Biochemist: An exposed leucine sits amid polar side chains on a helical face of our target, Desulfovibrio hemerythrin.

The target sequence is MPMLEWNESLSINFTEIDDQHKELITMINVLYDMMISNNNSDQDVLNIISDLHTYILEHFGAEVRIMKKYDYPETPAHINEHKEFIAKVNEVENLCNNGAANTSMEILNYLSTWLVQHINDTDKRLGMFIHSQSAN

The starting 89-residue minibinder is DPFEEILLPFIDHMKRQLERARRTGSKHAARMLKKALRLLADPDFRERIKELSPETKEKLRRLLEEIYRDTEDEEARRYINLILEAVDQ

A model of the two together, with the target as the first chain:
């Protein structure tokens, strides 16, 4: 699985969310590296997963706040994508807890691909909507 | 409620971290719980917690009371009390 890199094409022109996307990319890269190295304890992996869970709540919570503030019409579809991501992170955690870390690599590759697609499509549409409201 | 939909799996995650801390004495699990408490105690999150369904509020309350009994960390207890104020609204 390739390392994810931030680049300006991922920006939605909203600093708070862009910064959080950079941090999510960093967390996924760290988790990926730990799992392919097999040099880390199960506790080290679970600690990163726990950090990811907390940051996901912070990040998706910020997006929920923003969508509510602007009465964003695509909120239900956006939340469904959030729930999908959260469910996959939970699946990785469960596999790691059961000693099946090697089988979690397919899911982690899914999460990294999902994140880039979510940012480039779904979050960009939110960003564009917000800016269309500000241009008035 | 969109916030409640993302919070419910997080509450389940916090319960797992509490059980990990209890079983193993893990300082890492306790630290992760404290980070979670700090996030939920944020004023923005506390306002959203007030809007949760009674069922979700009760799940959160029970978890917070368990953590409160287990911890000697005064800052964690302060976060819990702030969150409980919102739950009890």
């Amino acid at each position: 699985m390739p390392m994810l890199e931030w680049n300006e094409s991922l920006s939605i022109n909203f600093t708070e969310i862009d910064d959080q996307h950079k941090e999510l990319i960093t967390m996924i890269n760290v988790l990926y590296d730990m799992m392919i190295s097999n040099n880390n304890s199960d506790q080290d992996v679970l600690n990163i997963i726990s950090d990811l869970h907390t940051y996901i709540l912070e990040h998706f919570g910020a997006e929920v706040r923003i969508m509510k503030k602007y009465d964003y019409p695509e909120t239900p579809a956006h939340i469904n994508e959030h729930k999908e991501f959260i469910a996959k992170v939970n699946e990785v955690e469960n596999l790691c807890n059961n000693g099946a870390a090697n089988t979690s690599m397919e899911i982690l590759n899914y999460l990294s691909t999902w994140l880039v697609q979510h940012i480039n499509d779904t979050d960009k549409r939110l960003g564009m909507f917000i800016h269309s409201q500000s241009a008035n | 409620d969109p916030f409640e939909e993302i919070l419910l799996p997080f509450i389940d995650h916090m319960k797992r971290q509490l059980e990990r801390a209890r079983r193993t004495g893990s300082k890492h699990a306790a630290r992760m719980l404290k980070k979670a408490l700090r996030l939920l105690a944020d004023p923005d999150f506390r306002e959203r917690i007030k809007e949760l369904s009674p069922e979700t509020k009760e799940k959160l309350r029970r978890l917070l009371e368990e953590i409160y009994r287990d911890t000697e960390d005064e800052e964690a207890r302060r976060y819990i009390n702030l969150i409980l104020e919102a739950v009890d609204q």

How do they meet?

Structural biologist: Three binder helices surround that leucine, the target's Leu57. All structures and binding outcomes here are computed estimates, not measurements. Each candidate is compared with the parent, the best design so far. Mutations are always in the binder, and the residues they touch are the target's.

Biochemist: Take Phe10 to Ile with Phe45 to His. Both rings rest on Leu57, and Phe10 also meets His53 and Thr54.

Structural biologist: Predicted affinity falls sharply. Ile10 loses Thr54, His45 only grazes the target, and binder Ile6 and Leu39 leave Leu57. Uncovering that leucine is probably costly.

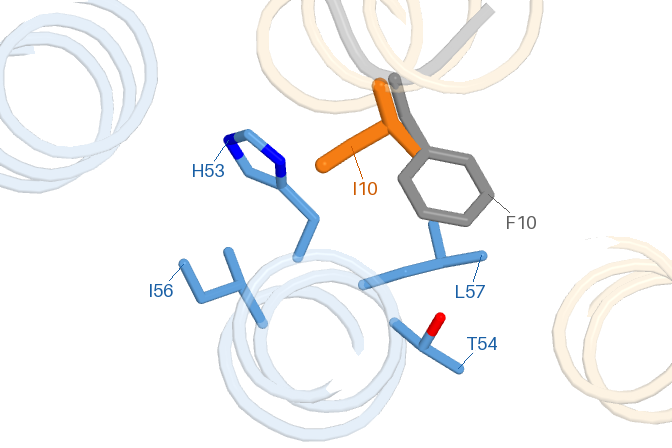
Phe10 to Ile near His53, Thr54 and Leu57, with the old side chain gray, the new orange and target residues blue. The close-ups each come from a single predicted structure, whose polar contacts are dashed; the text goes by what most predictions agree on, which may be fewer bonds.

Biochemist: Arg20 to Thr with Leu39 to His? Arg20, in helix 1, hydrogen-bonds to Gln43 and Asn47; Leu39, in helix 2, contacts Thr54, Leu57 and Glu58.

Structural biologist: That is expected to hurt badly. Thr20 makes no lasting contact, and His39 keeps only Glu58, through a hydrogen bond that may poorly replace nonpolar packing.

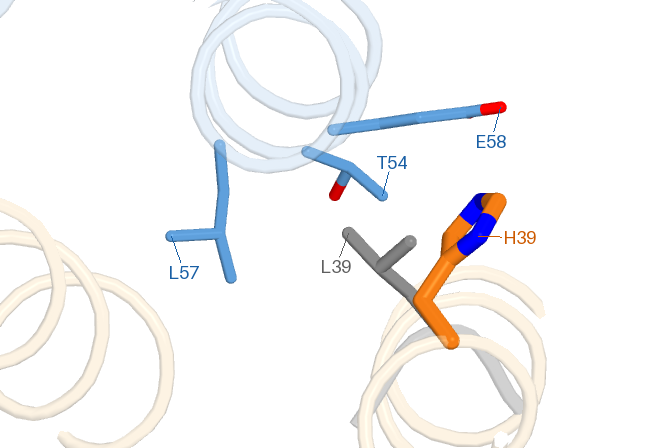
Leu39 to His beside Thr54, Leu57 and Glu58.

Biochemist: What about Arg20 to Glu with Phe3 to Val, a loop position skimming Val64?

Structural biologist: Predicted affinity drops steeply. No reliable pose emerges, so contacts cannot explain why.

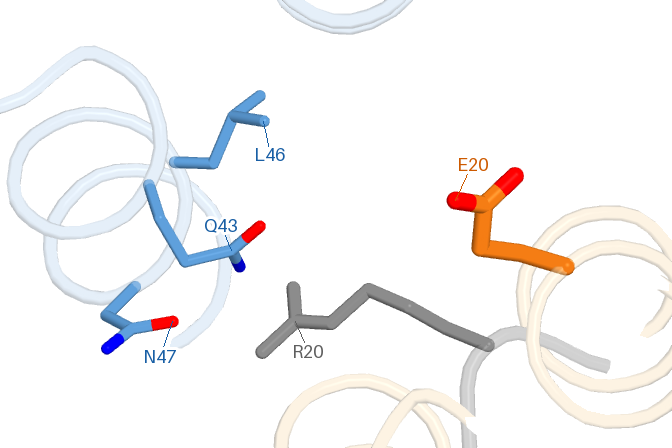
Arg20 to Glu near Gln43, Leu46 and Asn47.

Biochemist: Phe10 to Tyr with Arg16 to Trp? Arg16 hydrogen-bonds to Asn90 and pairs with Glu93.

Structural biologist: The predicted loss is large. Tyr10 adds a hydrogen bond to Thr54, but Trp16 abandons both partners. The missing salt bridge or the added hydroxyl could be responsible.

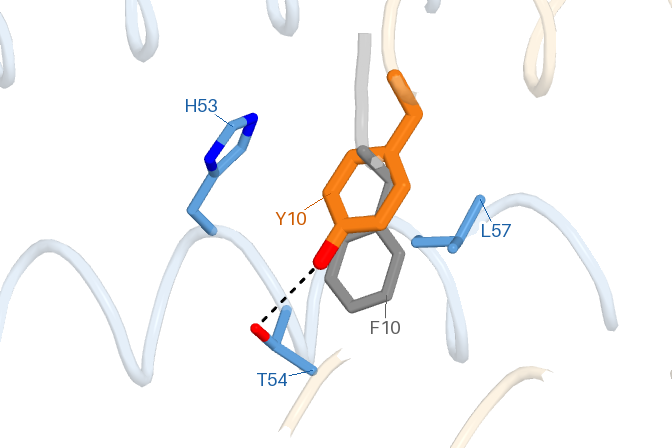
Phe10 to Tyr beside His53, Thr54 and Leu57.

Biochemist: Consider Ile6 to Tyr with Lys35 to Ala. Ile6 nestles among Leu57, Phe60 and Ile86, while Lys35 pairs with Asp51.

Structural biologist: This candidate is expected to bind far more weakly. Its placement is uncertain, so crowding by tyrosine is only a guess.

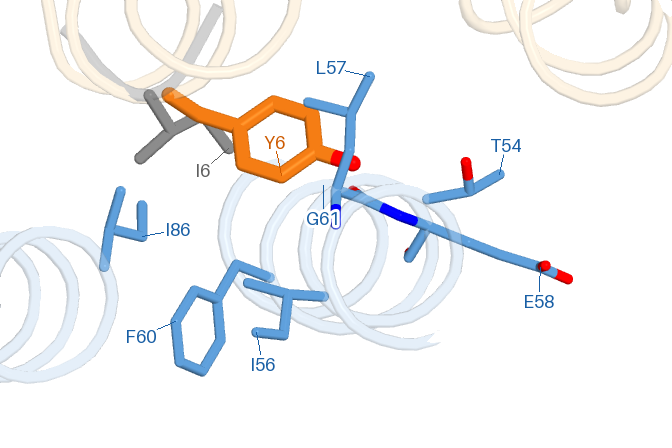
Ile6 to Tyr, laid onto the parent's pose, near Leu57, Phe60 and Ile86.

Biochemist: And Lys35 to Glu, facing Asp51, with Phe45 to Tyr, facing Leu57?

Structural biologist: Predicted affinity falls. Glu35 disengages, plausibly repelled by Asp51, and Tyr45 trades packing against Leu57 for a hydrogen bond to its backbone.

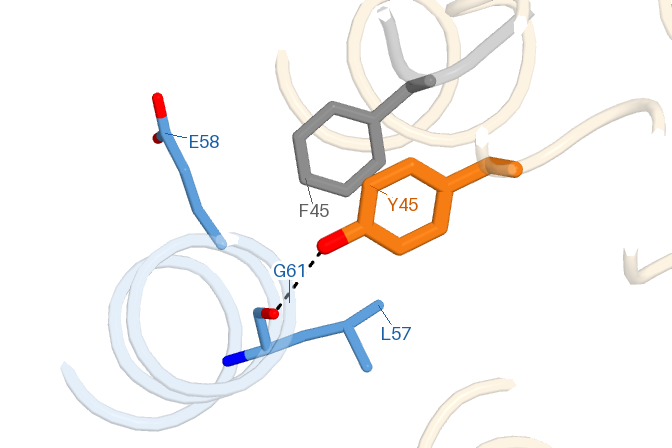
Phe45 to Tyr near Leu57, Glu58 and Gly61.

Biochemist: Phe3 to Leu, near Val64, with Leu39 to Ile, over Thr54, Leu57 and Glu58?

Structural biologist: The pair is expected to hurt. Leu3 stays peripheral, Ile39 loses Thr54, and binder Lys35 exchanges its salt bridge for Thr54 contact. Isoleucine's branching may fit less well.

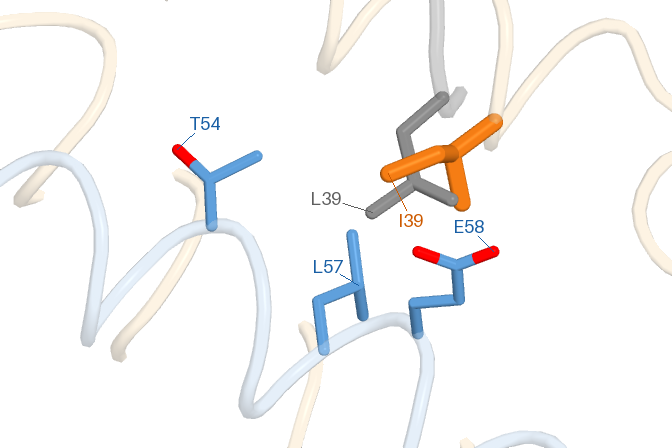
Leu39 to Ile beside Thr54, Leu57 and Glu58.

Biochemist: Glu5 to Tyr with Phe10 to Ala? In helix 1, Glu5 touches Ile79 and pairs with Lys83; Phe10 covers His53, Thr54 and Leu57.

Structural biologist: Predicted affinity rises, and this becomes the parent. Tyr5 spreads across Val64, Ile79, His82, Lys83 and Ile86, hydrogen-bonding to His82, while Ala10 keeps Leu57. The ring probably buries more surface and alanine may ease the fit, but neither mutation is isolated.

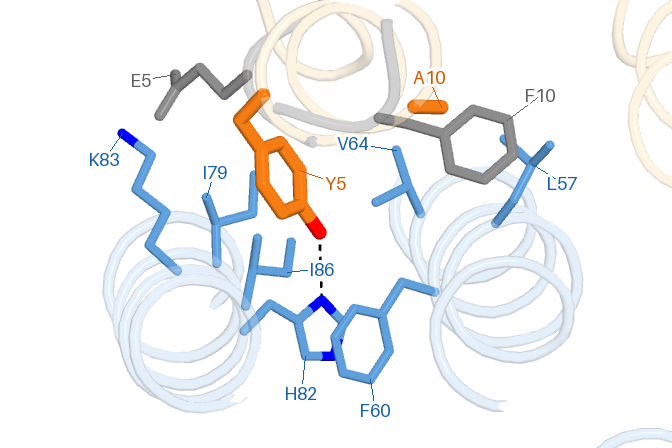
Glu5 to Tyr and Phe10 to Ala, with Leu57, Val64, Ile79, His82 and Ile86.

Biochemist: Ala10 to Arg with Ala36 to Gly? Both alanines touch Leu57, Ala36 only faintly.

Structural biologist: Modelled affinity plunges. Arg10 merely brushes the target and Gly36 loses contact. Charge probably suits the leucine poorly, and glycine may loosen helix 2.

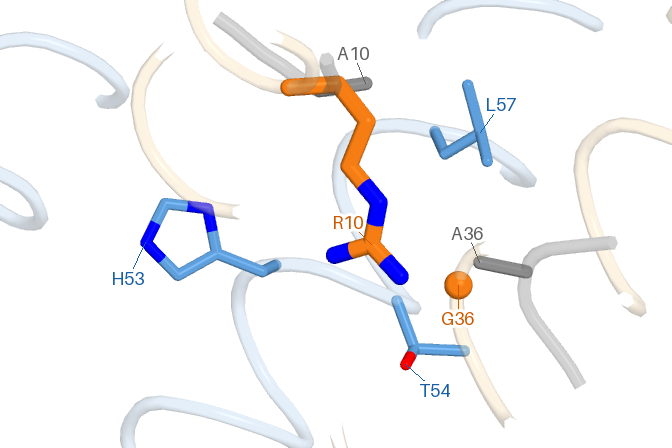
Ala10 to Arg and Ala36 to Gly near His53, Thr54 and Leu57.

Biochemist: How about Arg16 to Gln with Arg48 to Gln? Arg16 pairs with Glu93; Arg48, in helix 3, grazes Arg65.

Structural biologist: Predicted affinity holds steady, so the parent stays. Gln16 loses the salt bridge while Gln48 settles against Arg65. Reduced repulsion might offset the loss.

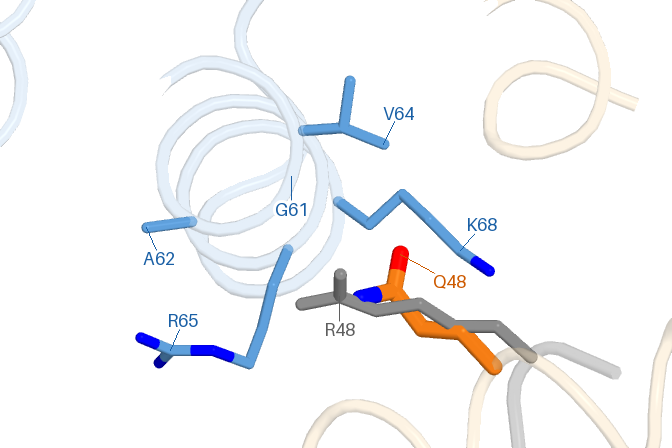
Arg48 to Gln near Val64, Arg65 and Lys68.

Biochemist: Arg20 to Ser with Ala36 to Pro? Arg20 now engages Gln43, Leu46 and Asn47, and Ala36 skims Leu57.

Structural biologist: Little change is expected. Ser20 lets go, Pro36 brushes Thr54, and binder Lys35 regains its Asp51 salt bridge, perhaps compensating. The contacts don't explain tolerance of a helical proline.

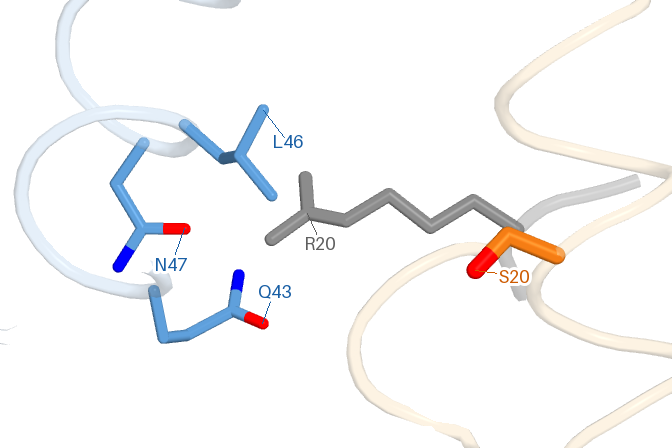
Arg20 to Ser near Gln43, Leu46 and Asn47.

Biochemist: Arg20 to Glu, facing those same partners, with Asp44 to Ala? Asp44 pairs with Arg65.

Structural biologist: Predicted affinity declines. Glu20 scarcely reaches Gln43, and Ala44 cannot form the salt bridge, so polar losses at both edges may add up.

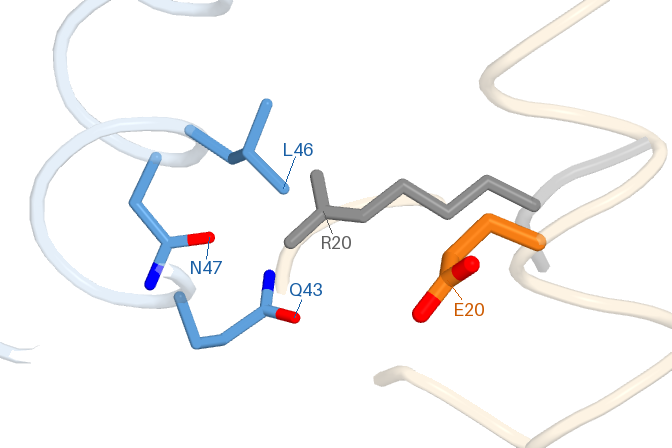
Arg20 to Glu beside Gln43, Leu46 and Asn47.

Biochemist: Leu7 to Thr with Gln17 to Leu? Leu7 brushes Leu57, and Gln17 hydrogen-bonds to Ser50.

Structural biologist: They are expected to hurt. Thr7 loses contact, Leu17 cannot make that bond, and binder Arg20 slips off Gln43 and Leu46. Ser50 may prefer a polar neighbour.

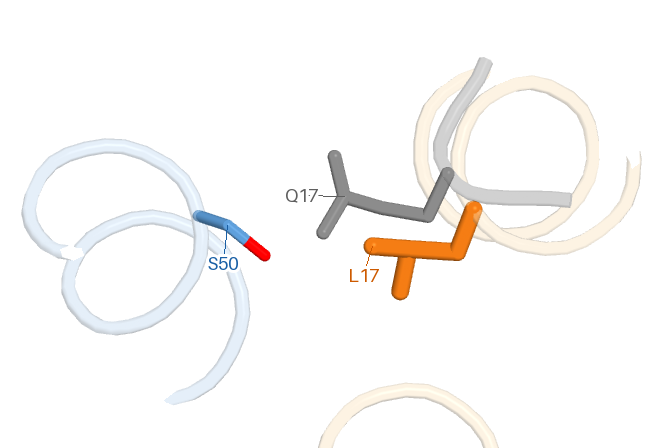
Gln17 to Leu beside Ser50.

Biochemist: Ala10 to Val, on Leu57, with Arg20 to Glu, at Gln43, Leu46 and Asn47?

Structural biologist: Predicted affinity falls heavily. Val10 retains Leu57, but Glu20 hardly engages. Every Glu20 candidate fares worse, which casts suspicion on the acid, though valine also favors helices less than alanine does.

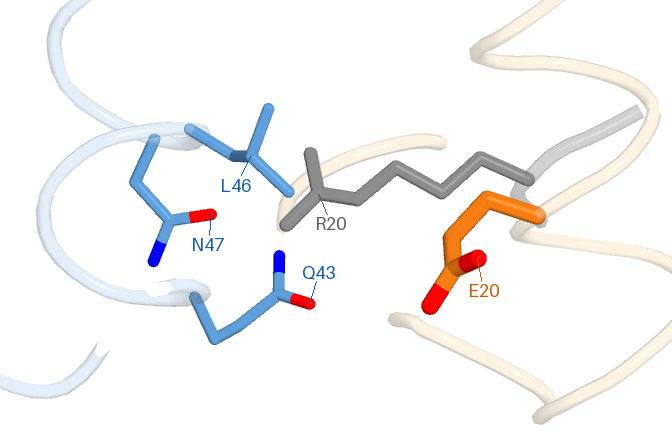
Arg20 to Glu with Gln43, Leu46 and Asn47.

Biochemist: Tyr5 to Glu with Phe45 to Tyr? Tyr5 covers the patch around His82, and Phe45 rests on Leu57.

Structural biologist: Expected binding is about the same, and neither is kept. Glu5 pairs with Lys83 again, Tyr45 bonds to Leu57's backbone, and binder Pro2 and Arg16 gain contacts. Tyr5 therefore seems replaceable, hinting that Ala10 contributes to the earlier gain.

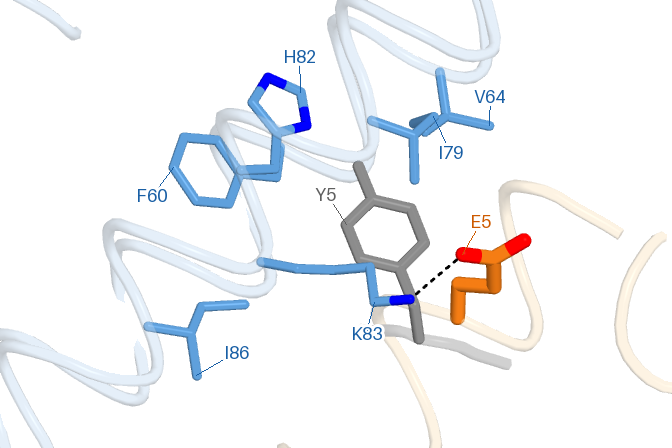
Tyr5 to Glu near Val64, Ile79, His82, Lys83 and Ile86.

Biochemist: Gln17 to Glu with Arg48 to Met? Gln17 bonds to Ser50, and Arg48 just reaches Arg65.

Structural biologist: Together they are expected to help, and both enter the parent. Glu17 keeps the bond, Met48 lies against Val64 and Arg65, and binder Phe45 gains Gly61. Replacing like-charge repulsion with packing is a plausible reason, although Glu17 may contribute.

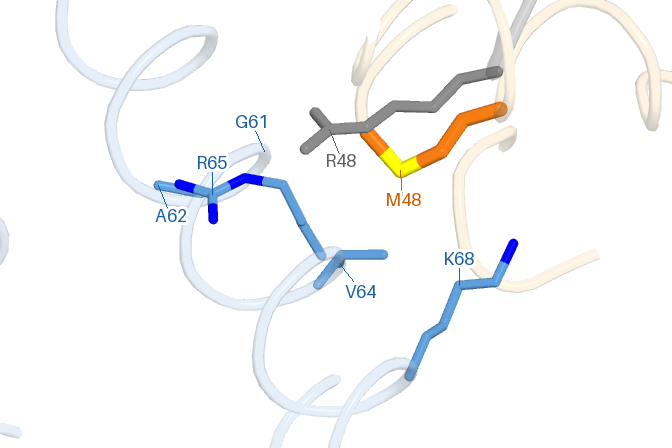
Arg48 to Met near Gly61, Val64 and Arg65.

Biochemist: Ile6 to Val with His13 to Gln? Ile6 contacts Leu57, Phe60 and Val64; His13 meets Ser50 and His53.

Structural biologist: Predicted affinity is essentially unchanged, and the parent stands. Val6 keeps Leu57 and Phe60, and Gln13 keeps His53, which apparently suffices.

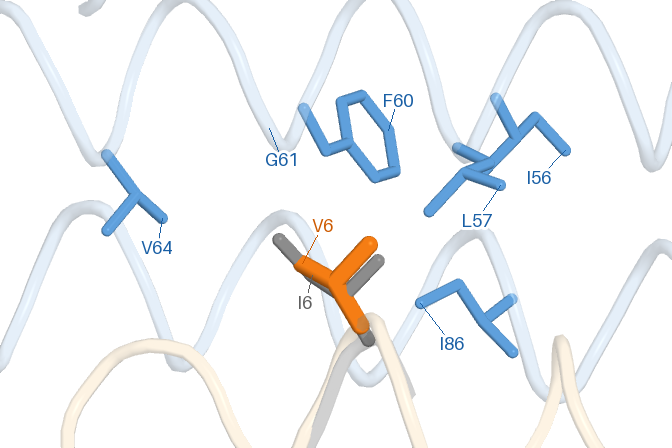
Ile6 to Val near Leu57, Phe60 and Val64.

Biochemist: Which design is best overall?

Structural biologist: The one carrying Glu5 to Tyr, Phe10 to Ala, Gln17 to Glu and Arg48 to Met. Its interface is confidently modelled, and its predicted binding is far better than the starting design's.

Its sequence is DPFEYILLPAIDHMKRELERARRTGSKHAARMLKKALRLLADPDFREMIKELSPETKEKLRRLLEEIYRDTEDEEARRYINLILEAVDQ

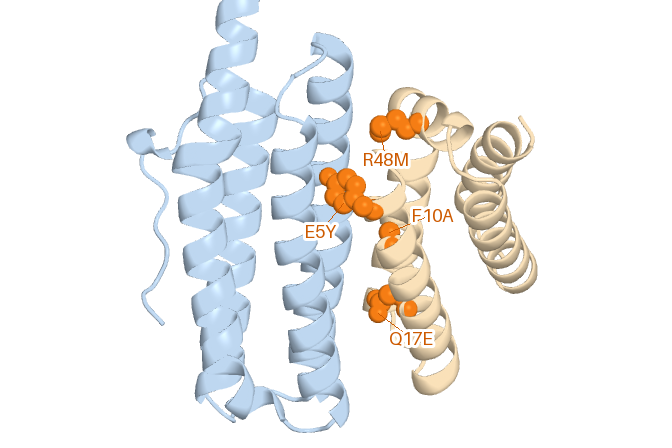
The final complex, with the target pale blue, the binder pale orange and mutated side chains as orange spheres.

Biochemist: So what does this target want?

Structural biologist: The predictions favor nonpolar cover for the target's Leu57, supplied by binder Ile6, Ala10, Leu39, Leu40 and Phe45. Position 6 appears to suit a compact aliphatic side chain, and position 10 a small one. Nearby, binder Tyr5 covers the His82 patch, though glutamate can serve, and an uncharged Met48 suits the target's Val64 and Arg65.

Around the rim they favor polar partners: binder Arg16 for Glu93, Glu17 for Ser50, Asp44 for Arg65, and Arg20 for Gln43 and Asn47, although serine at 20 is tolerated in one candidate.

They disfavor candidates with histidine at binder position 39 or 45, tyrosine at 6, arginine at 10, or glutamate at 20 or 35. Because every candidate carries two mutations, each single-position preference remains an inference.